# Shaping a minibinder for a PTS EIIA domain

How can a small helical protein cover a greasy patch while satisfying the polar and charged groups around it? That is the problem posed by this site on a PTS EIIA type-1 domain-containing protein from Peptostreptococcaceae, where exposed hydrophobic side chains lie among carboxylates, amides and histidines. All structures and outcomes here are computed rather than measured, and real binding may differ.

Target sequence: MFPIFKKKKKQEVITSCISGKIVPIEKVNDGVFSAKILGEGVGIYPHEEIVLSPCDGEIVSVMQETKHAIGIKTSNNMEILIHVGINTVSMKGLGFDIFVKEGDKVSKGDKLISFSRTLIKDNNLDDVVIMVVTNSDQFENIDFKTDIDEVSNDTIILSLDNK

Starting binder: MSEEDEELIELFKESGRRYFENAKRILEILREMGENGDPEVAKQLADVAYTLLVLSKGMPSEERKDLLREVEEIKEKYSQ

Backbone model:
């Protein structure tokens, strides 16, 4: 039996969960996410229809029926809620699919949600993808990189050192 | 029961409490808004509260059900 080295992550690294145009959460203009009621975050106006994991972690929550939101917890205890669109709960899962379940371990780039941008727009809804850190109060200086015009799942949008 | 099972149970409880607390905060905002607020913001508040209440596993079943019913009634007001 050989020892297993648990390499403590010294840096929390989060990438964009989707390709698109990133904005500060304040610019989403929905009155709820944009007011940071749920914490610090970003909006990504998507160029694609597949949400990918922005990090290594575990799936802690899944909207089973409406399929528009997933929660992920990183090894450093950061909780990220990914929410597709504004008011998209009203679509009752139409045009959405989820590819993971609660308790799943995921790696960056694993497929999480697919959604139809056309169907969201046909319902007169905004397809912005929201990423919020729901336990933002547990981290210092959350500073999402939103001065970049375009992002992808390879683009680091948040880096934090462990304390 | 394995250590992994215990960690998973605790993981769900912690996230569920946070979702539940946030949903209650949103519902308080909705109650204070009343009918004088912006209906699009009220609709979004209700939709997010609904989402968080569904995700809030491990919370007391009776209180969660009462809050879900309240949110659903609010959402019906803003249907259309």
């Amino acid at each position: 039996m050989f020892p297993i080295f648990k390499k403590k992550k010294k840096q929390e690294v989060i990438t964009s969960c989707i390709s698109g145009k990133i904005v500060p959460i304040e610019k989403v203009n929905d009155g709820v996410f944009s007011a940071k009621i749920l914490g610090e975050g970003v909006g990504i106006y998507p160029h694609e229809e597949i949400v990918l994991s922005p990090c290594d972690g575990e799936i802690v929550s899944v909207m089973q029926e409406t399929k528009h939101a997933i929660g992920i917890k990183t090894s450093n205890n950061m909780e990220i809620l990914i929410h597709v669109g504004i008011n998209t709960v009203s679509m009752k899962g139409l045009g959405f699919d989820i590819f993971v379940k609660e308790g799943d371990k995921v790696s960056k780039g694993d497929k999480l949600i697919s959604f139809s941008r056309t169907l969201i727009k046909d319902n007169n809804l905004d397809d912005v993808v929201i990423m919020v850190v729901t336990n933002s109060d547990q981290f210092e200086n959350i500073d999402f990189k939103t001065d970049i015009d375009e992002v992808s799942n390879d683009t680091i949008i948040l880096s934090l050192d462990n304390k | 029961m394995s250590e992994e099972d215990e960690e998973l149970i605790e993981l769900f409880k912690e996230s569920g409490r946070r979702y539940f607390e946030n949903a209650k905060r949103i519902l308080e905002i909705l109650r204070e808004m009343g009918e004088n607020g912006d209906p699009e913001v009220a609709k979004q508040l209700a939709d997010v509260a609904y989402t968080l209440l569904v995700l809030s596993k491990g919370m007391p079943s009776e209180e969660r059900k009462d809050l879900l019913r309240e949110v659903e009634e609010i959402k019906e007001k803003y249907s259309q």

The 80-residue binder meets the target mainly through two helices. Edits always refer to the binder, and each mutant is built on and compared with the reference, the best design so far.

1. Leu11, in helix 1, rests against target Val60 and Lys73. How would p.Leu11Ile change the interaction? It likely wouldn't, according to the prediction, so the starting design remains the reference. Isoleucine keeps Lys73 but lets go of Val60, suggesting that this particular contact is dispensable.

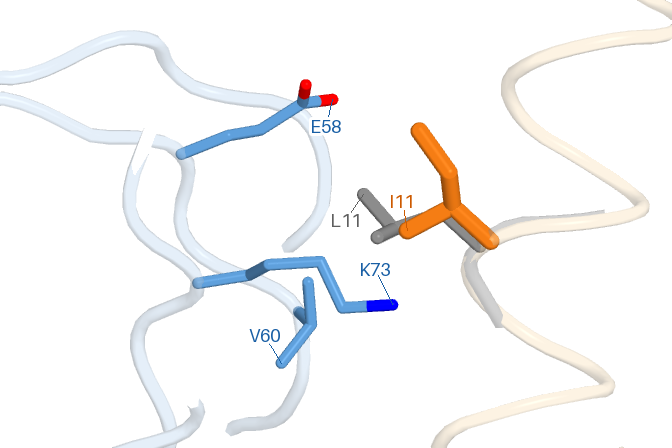
Edit p.Leu11Ile near target Glu58, Val60 and Lys73, with the old side chain gray, the new one orange and target residues blue. These views use one predicted model apiece and draw its polar contacts as dashes; the discussion ignores those that don't recur across predictions.

2. Besides Leu11, binder Ser15 touches target Val60, and it hydrogen-bonds to Glu79. Leu55, in helix 2, covers target Ser61, Val62 and Met63. Is p.Leu11Glu/p.Ser15Asn/p.Leu55Ala a weaker or stronger partner? Far weaker, the model predicts. Glu11 and Ala55 only graze the target, and Asn15 loses the Glu79 bond. Stripping away hydrophobic surface is a plausible cause, though no single edit can be blamed.

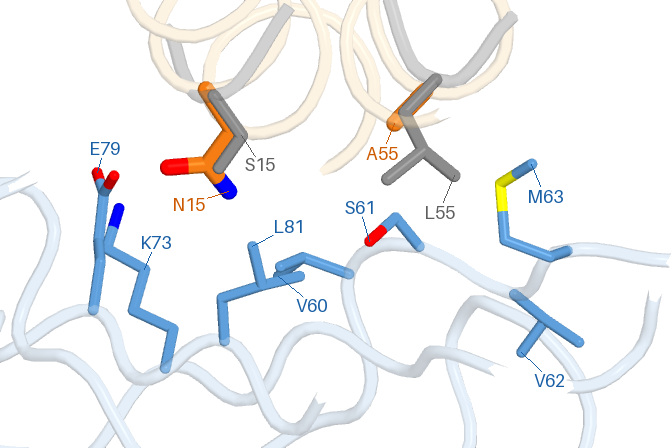
Edits p.Leu55Ala and p.Ser15Asn with target Val60, Ser61, Met63 and Glu79.

3. Asn22, in helix 1, contacts target Leu38. Would you classify p.Asn22Lys as affinity-enhancing, affinity-reducing or neutral? Neutral, by prediction, and it is not kept. Lysine retains Leu38 and reaches target Thr134, hydrogen-bonding to its backbone. The cost of ordering a flexible side chain may offset that gain.

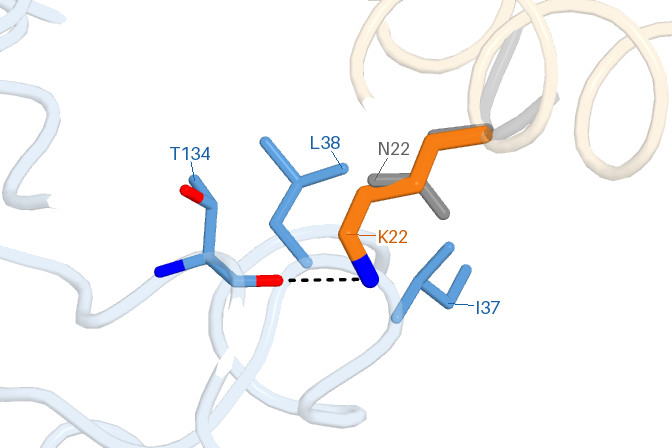
Edit p.Asn22Lys with target Ile37, Leu38 and Thr134.

4. Leu11 lies on target Val60 and Lys73, Arg25 in helix 1 bonds to the backbone of target Ile37, and Lys43 in helix 2 brushes target Asn87. Would binding be better or worse after p.Leu11Tyr/p.Arg25Leu/p.Lys43Leu? Worse, as modelled. Tyr11 leaves Val60 but adds a backbone hydrogen bond with Lys73, while both new leucines make only glancing contact. Aromatic bulk or the lost arginine bond could be responsible.

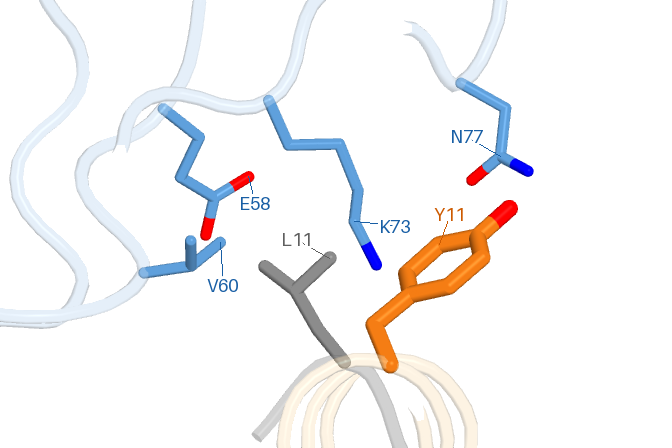
Edit p.Leu11Tyr with target Glu58, Val60 and Lys73.

5. Ile29, in helix 1, skims target Ile37. In helix 2, Asp47 bonds to target Asn87 and touches Val89, while Leu52 meets target Leu38. Where does p.Ile29Thr/p.Asp47Ser/p.Leu52Ile land relative to the reference? Below it, in the prediction. Thr29 has no steady contact, Ser47 keeps Asn87 but loses Val89, and Ile52 retains Leu38. Binder Gln44 also loses a bond to Asn87, so small losses may be adding up.

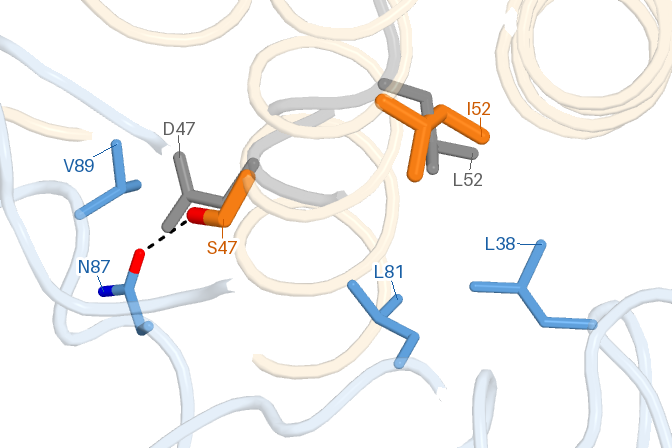
Edits p.Asp47Ser and p.Leu52Ile with target Leu38, Asn87 and Val89.

6. In helix 1, Phe12 touches target Val60 and Glu102, and Tyr19 hydrogen-bonds to target Ser61. Asp47 engages target Asn87 and Val89. How would p.Phe12Tyr/p.Tyr19Trp/p.Asp47Tyr change the interaction? It is predicted to weaken it greatly. Trp19 and Tyr47 reach more of the target, and Trp19 bonds to target Thr134, but their predecessors' hydrogen bonds vanish, as does a bond from binder Gln44 to Asn87. Tyr12 loses Glu102. Broader coverage may be a poor substitute for well-placed polar groups.

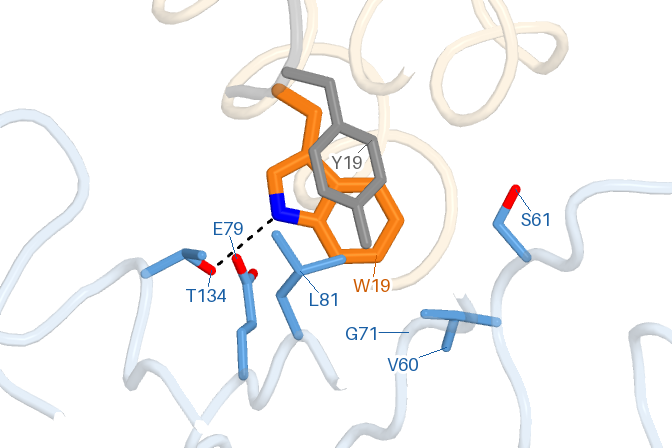
Edit p.Tyr19Trp with target Val60, Ser61, Gly71 and Thr134.

7. Ser15 contacts target Val60 and Glu79, and Asn22 meets target Leu38. Gln44, in helix 2, bonds to target Asp30 and Asn87 and touches Val32. Is p.Ser15Ala/p.Asn22Lys/p.Gln44Asn a weaker or stronger partner? Stronger, the model predicts, and this mutant becomes the reference. Ala15 keeps Val60, Lys22 adds target Thr134, and Asn44 bonds to Asn87 and the Asp30 backbone. Since Lys22 alone is neutral, the gain may come from helix-friendly alanine, the shorter amide or the combination.

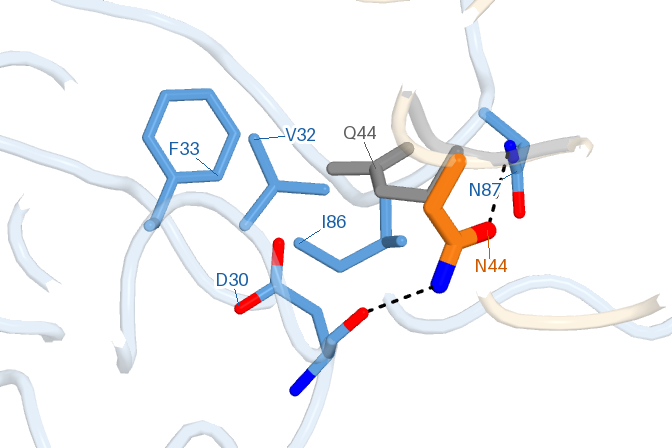
Edit p.Gln44Asn with target Asp30, Val32 and Asn87.

8. Arg18, in helix 1, forms a salt bridge with target Glu79 and lies along Thr134 and Asn135. Is p.Arg18Thr affinity-enhancing, affinity-reducing or neutral? Neutral, as computed, so arginine stays. Threonine touches Thr134 and hydrogen-bonds to Glu79, while binder Lys22 loses Thr134. The salt bridge seems to offer little net benefit.

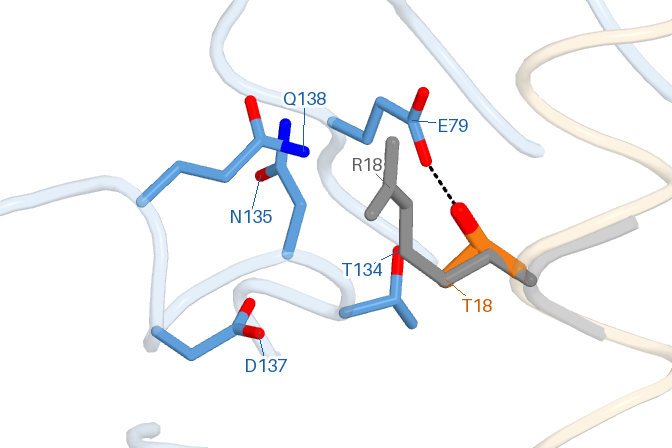
Edit p.Arg18Thr with target Glu79, Thr134 and Asn135.

9. Ala15 sits on target Val60, Lys22 on target Leu38 and Thr134, and Leu45 of helix 2 on target Val32. Would binding be better or worse after p.Ala15Gly/p.Lys22Gln/p.Leu45Ile? Worse, the prediction suggests. Gln22 keeps Leu38 and the Thr134 backbone bond, and Ile45 keeps Val32, but Gly15 loses Val60. Glycine also tends to loosen helices, making it a reasonable suspect, although it is not tested alone.

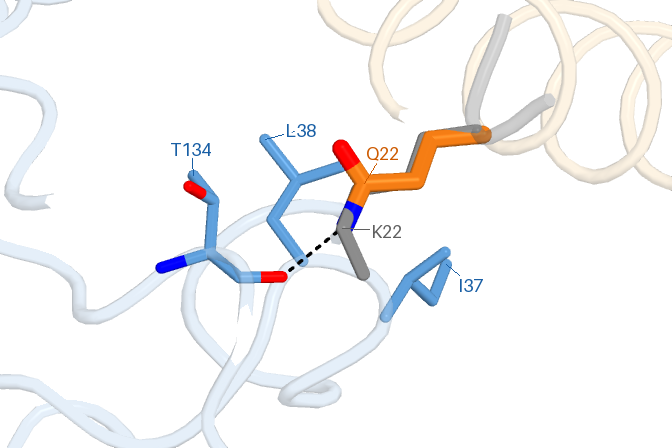
Edit p.Lys22Gln with target Ile37, Leu38 and Thr134.

10. Along helix 1, Leu8 grazes target Glu58, Phe12 covers target Val60, Glu102 and Gly103, and Ile26 meets target Ile37. Where does p.Leu8Ala/p.Phe12Tyr/p.Ile26Thr land? On par with the reference in the model, so nothing is carried forward. Ala8 disengages and Thr26 makes only faint contact, while Tyr12 keeps Val60 and hydrogen-bonds to Glu58. That bond may compensate for the lost packing.

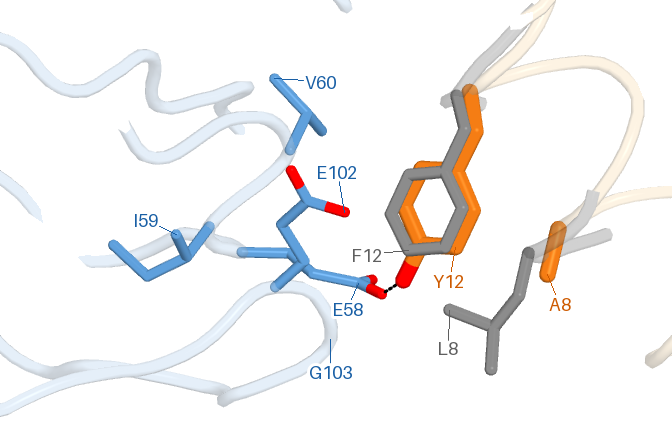
Edits p.Phe12Tyr and p.Leu8Ala with target Glu58, Val60, Glu102 and Gly103.

11. Arg18 pairs with target Glu79, Ile29 touches target Ile37, and Val48 of helix 2 nestles among target Val32, Phe33 and Leu38. How would p.Arg18Glu/p.Ile29Val/p.Val48Glu change the interaction? It is expected to weaken it. Glu18 bonds to target Gln138 but approaches the like-charged Asp137, Val29 loses contact, and Glu48 trades Leu38 for a bond to target His83. Repulsion and a carboxylate in hydrophobic surroundings are both plausible penalties.

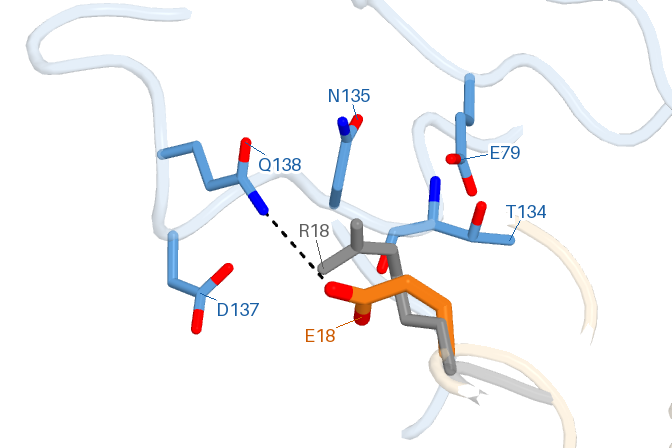
Edit p.Arg18Glu with target Glu79, Asp137 and Gln138.

12. Asn44 hydrogen-bonds to target Asn87 and the Asp30 backbone. Is p.Asn44Trp a weaker or stronger partner? Much weaker, by prediction. Tryptophan contacts target Val32, Ile86 and Ile130 but forfeits those bonds. Binder Asp47 also loses its bond to Asn87, and binder Val48 loses Val32. The large ring appears to disrupt a polar network that its own packing cannot replace.

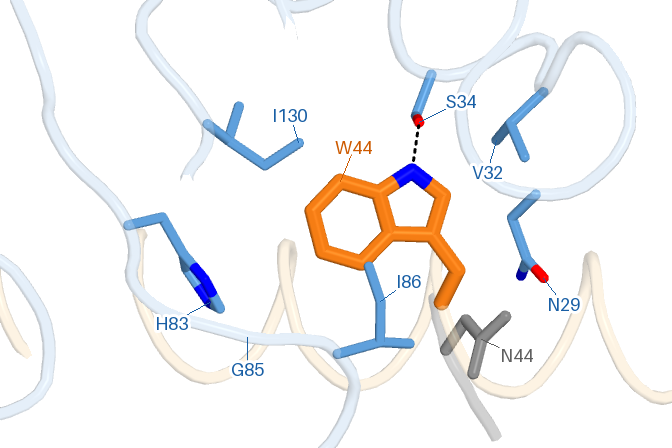
Edit p.Asn44Trp with target Val32, Ile86 and Ile130.

13. Glu7, early in helix 1, has no lasting contact with the target. Would you call p.Glu7Arg affinity-enhancing, affinity-reducing or neutral? Affinity-enhancing, as modelled, and this mutant becomes the reference. Arginine forms a salt bridge with target Glu58. The complementary charge probably explains the gain, even though binder Glu4 now also lies near that carboxylate.

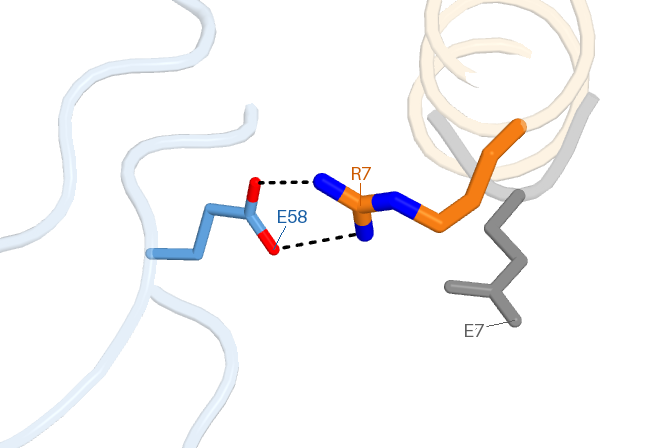
Edit p.Glu7Arg with target Glu58.

14. Leu11 now lies against target Glu58, Val60 and Lys73. Would binding be better or worse after p.Leu11Trp? Worse, the model suggests. Tryptophan keeps Glu58 and Lys73 but loses Val60. Isoleucine also gives up Val60 and suffers no penalty, so the ring's bulk or shape is the likelier problem.

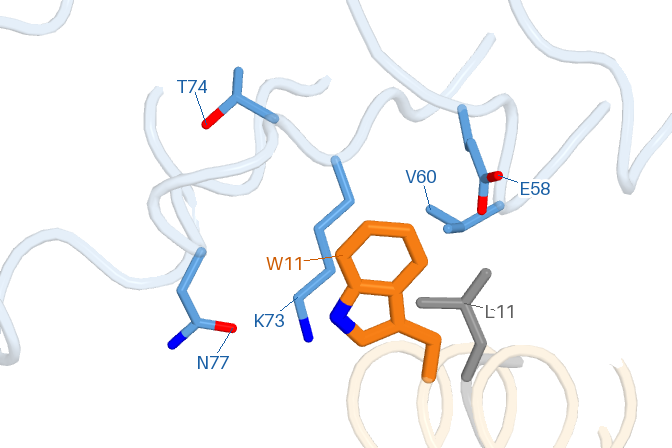
Edit p.Leu11Trp with target Glu58, Val60 and Lys73.

15. Arg18 still pairs with target Glu79 and touches Thr134 and Asn135. With binder Arg7 in place, where does p.Arg18Thr land relative to the reference? On par, in the prediction, and Arg18 stays. Threonine now contacts only Thr134, without a Glu79 bond, which reinforces the inference that this position need not engage Glu79.

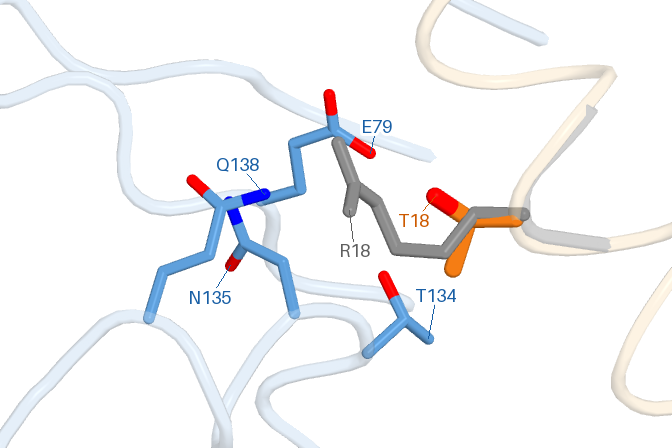
Edit p.Arg18Thr with target Glu79, Thr134, Asn135 and Gln138.

16. Binder Gly58 lies in the loop after helix 2, without steady target contact. How would p.Gly58Ala change the interaction? No change is expected, and the reference stands. Alanine finds no partner either, and the loop seems to accommodate its methyl group.

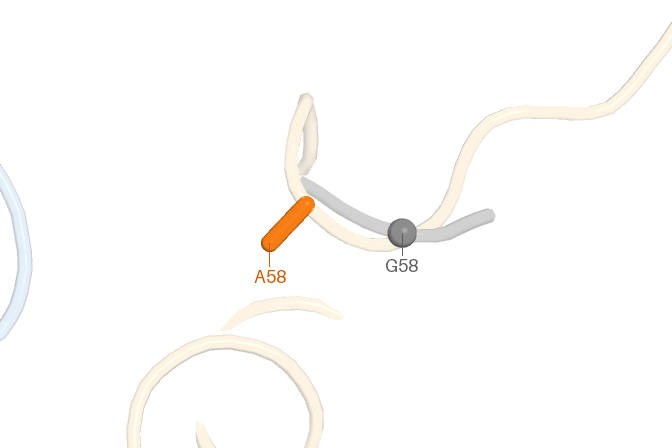
Edit p.Gly58Ala, with no target residue close enough to draw.

17. Asp47 hydrogen-bonds to target Asn87 and rests against both Asn87 and Val89. Is p.Asp47Asn a weaker or stronger partner? Apparently neither, as computed, so aspartate stays. Asparagine reproduces these contacts, suggesting that shape and hydrogen bonding matter more here than charge.

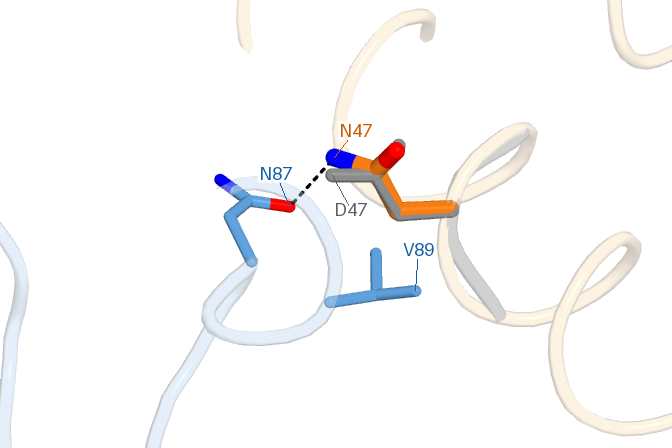
Edit p.Asp47Asn with target Asn87 and Val89.

The best design overall carries p.Glu7Arg/p.Ser15Ala/p.Asn22Lys/p.Gln44Asn. It is predicted to bind better than the starting design, and its interface is modelled with confidence.

Final binder: MSEEDERLIELFKEAGRRYFEKAKRILEILREMGENGDPEVAKNLADVAYTLLVLSKGMPSEERKDLLREVEEIKEKYSQ

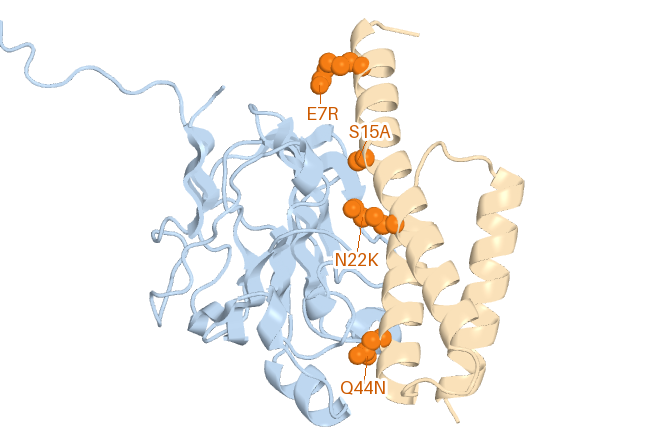
The final complex, with the target pale blue, the binder pale orange and side chains that differ from the start as orange spheres.

What, then, does this target want? The predictions favor a hydrophobic core, with binder Leu45, Val48 and Leu52 over the patch formed by target Val32, Phe33 and Leu38, and binder Leu55 over target Ser61 to Met63. Around target Val60, the preferred design places a medium aliphatic residue at binder position 11, an aromatic ring at 12 and alanine at 15. Most of these assignments rest on modelled contacts and combined edits.

Single edits give clearer support to the polar choices: a compact amide at position 44 for target Asp30 and Asn87, aspartate or asparagine at 47 for target Asn87, and arginine at 7 opposite target Glu58. Binder positions 18, 22 and 58 tolerate the single substitutions tried. The predictions disfavor tryptophan at 11 and especially at 44. Less directly, they argue against acids at 18 and 48, glycine at 15, and trimming Leu55.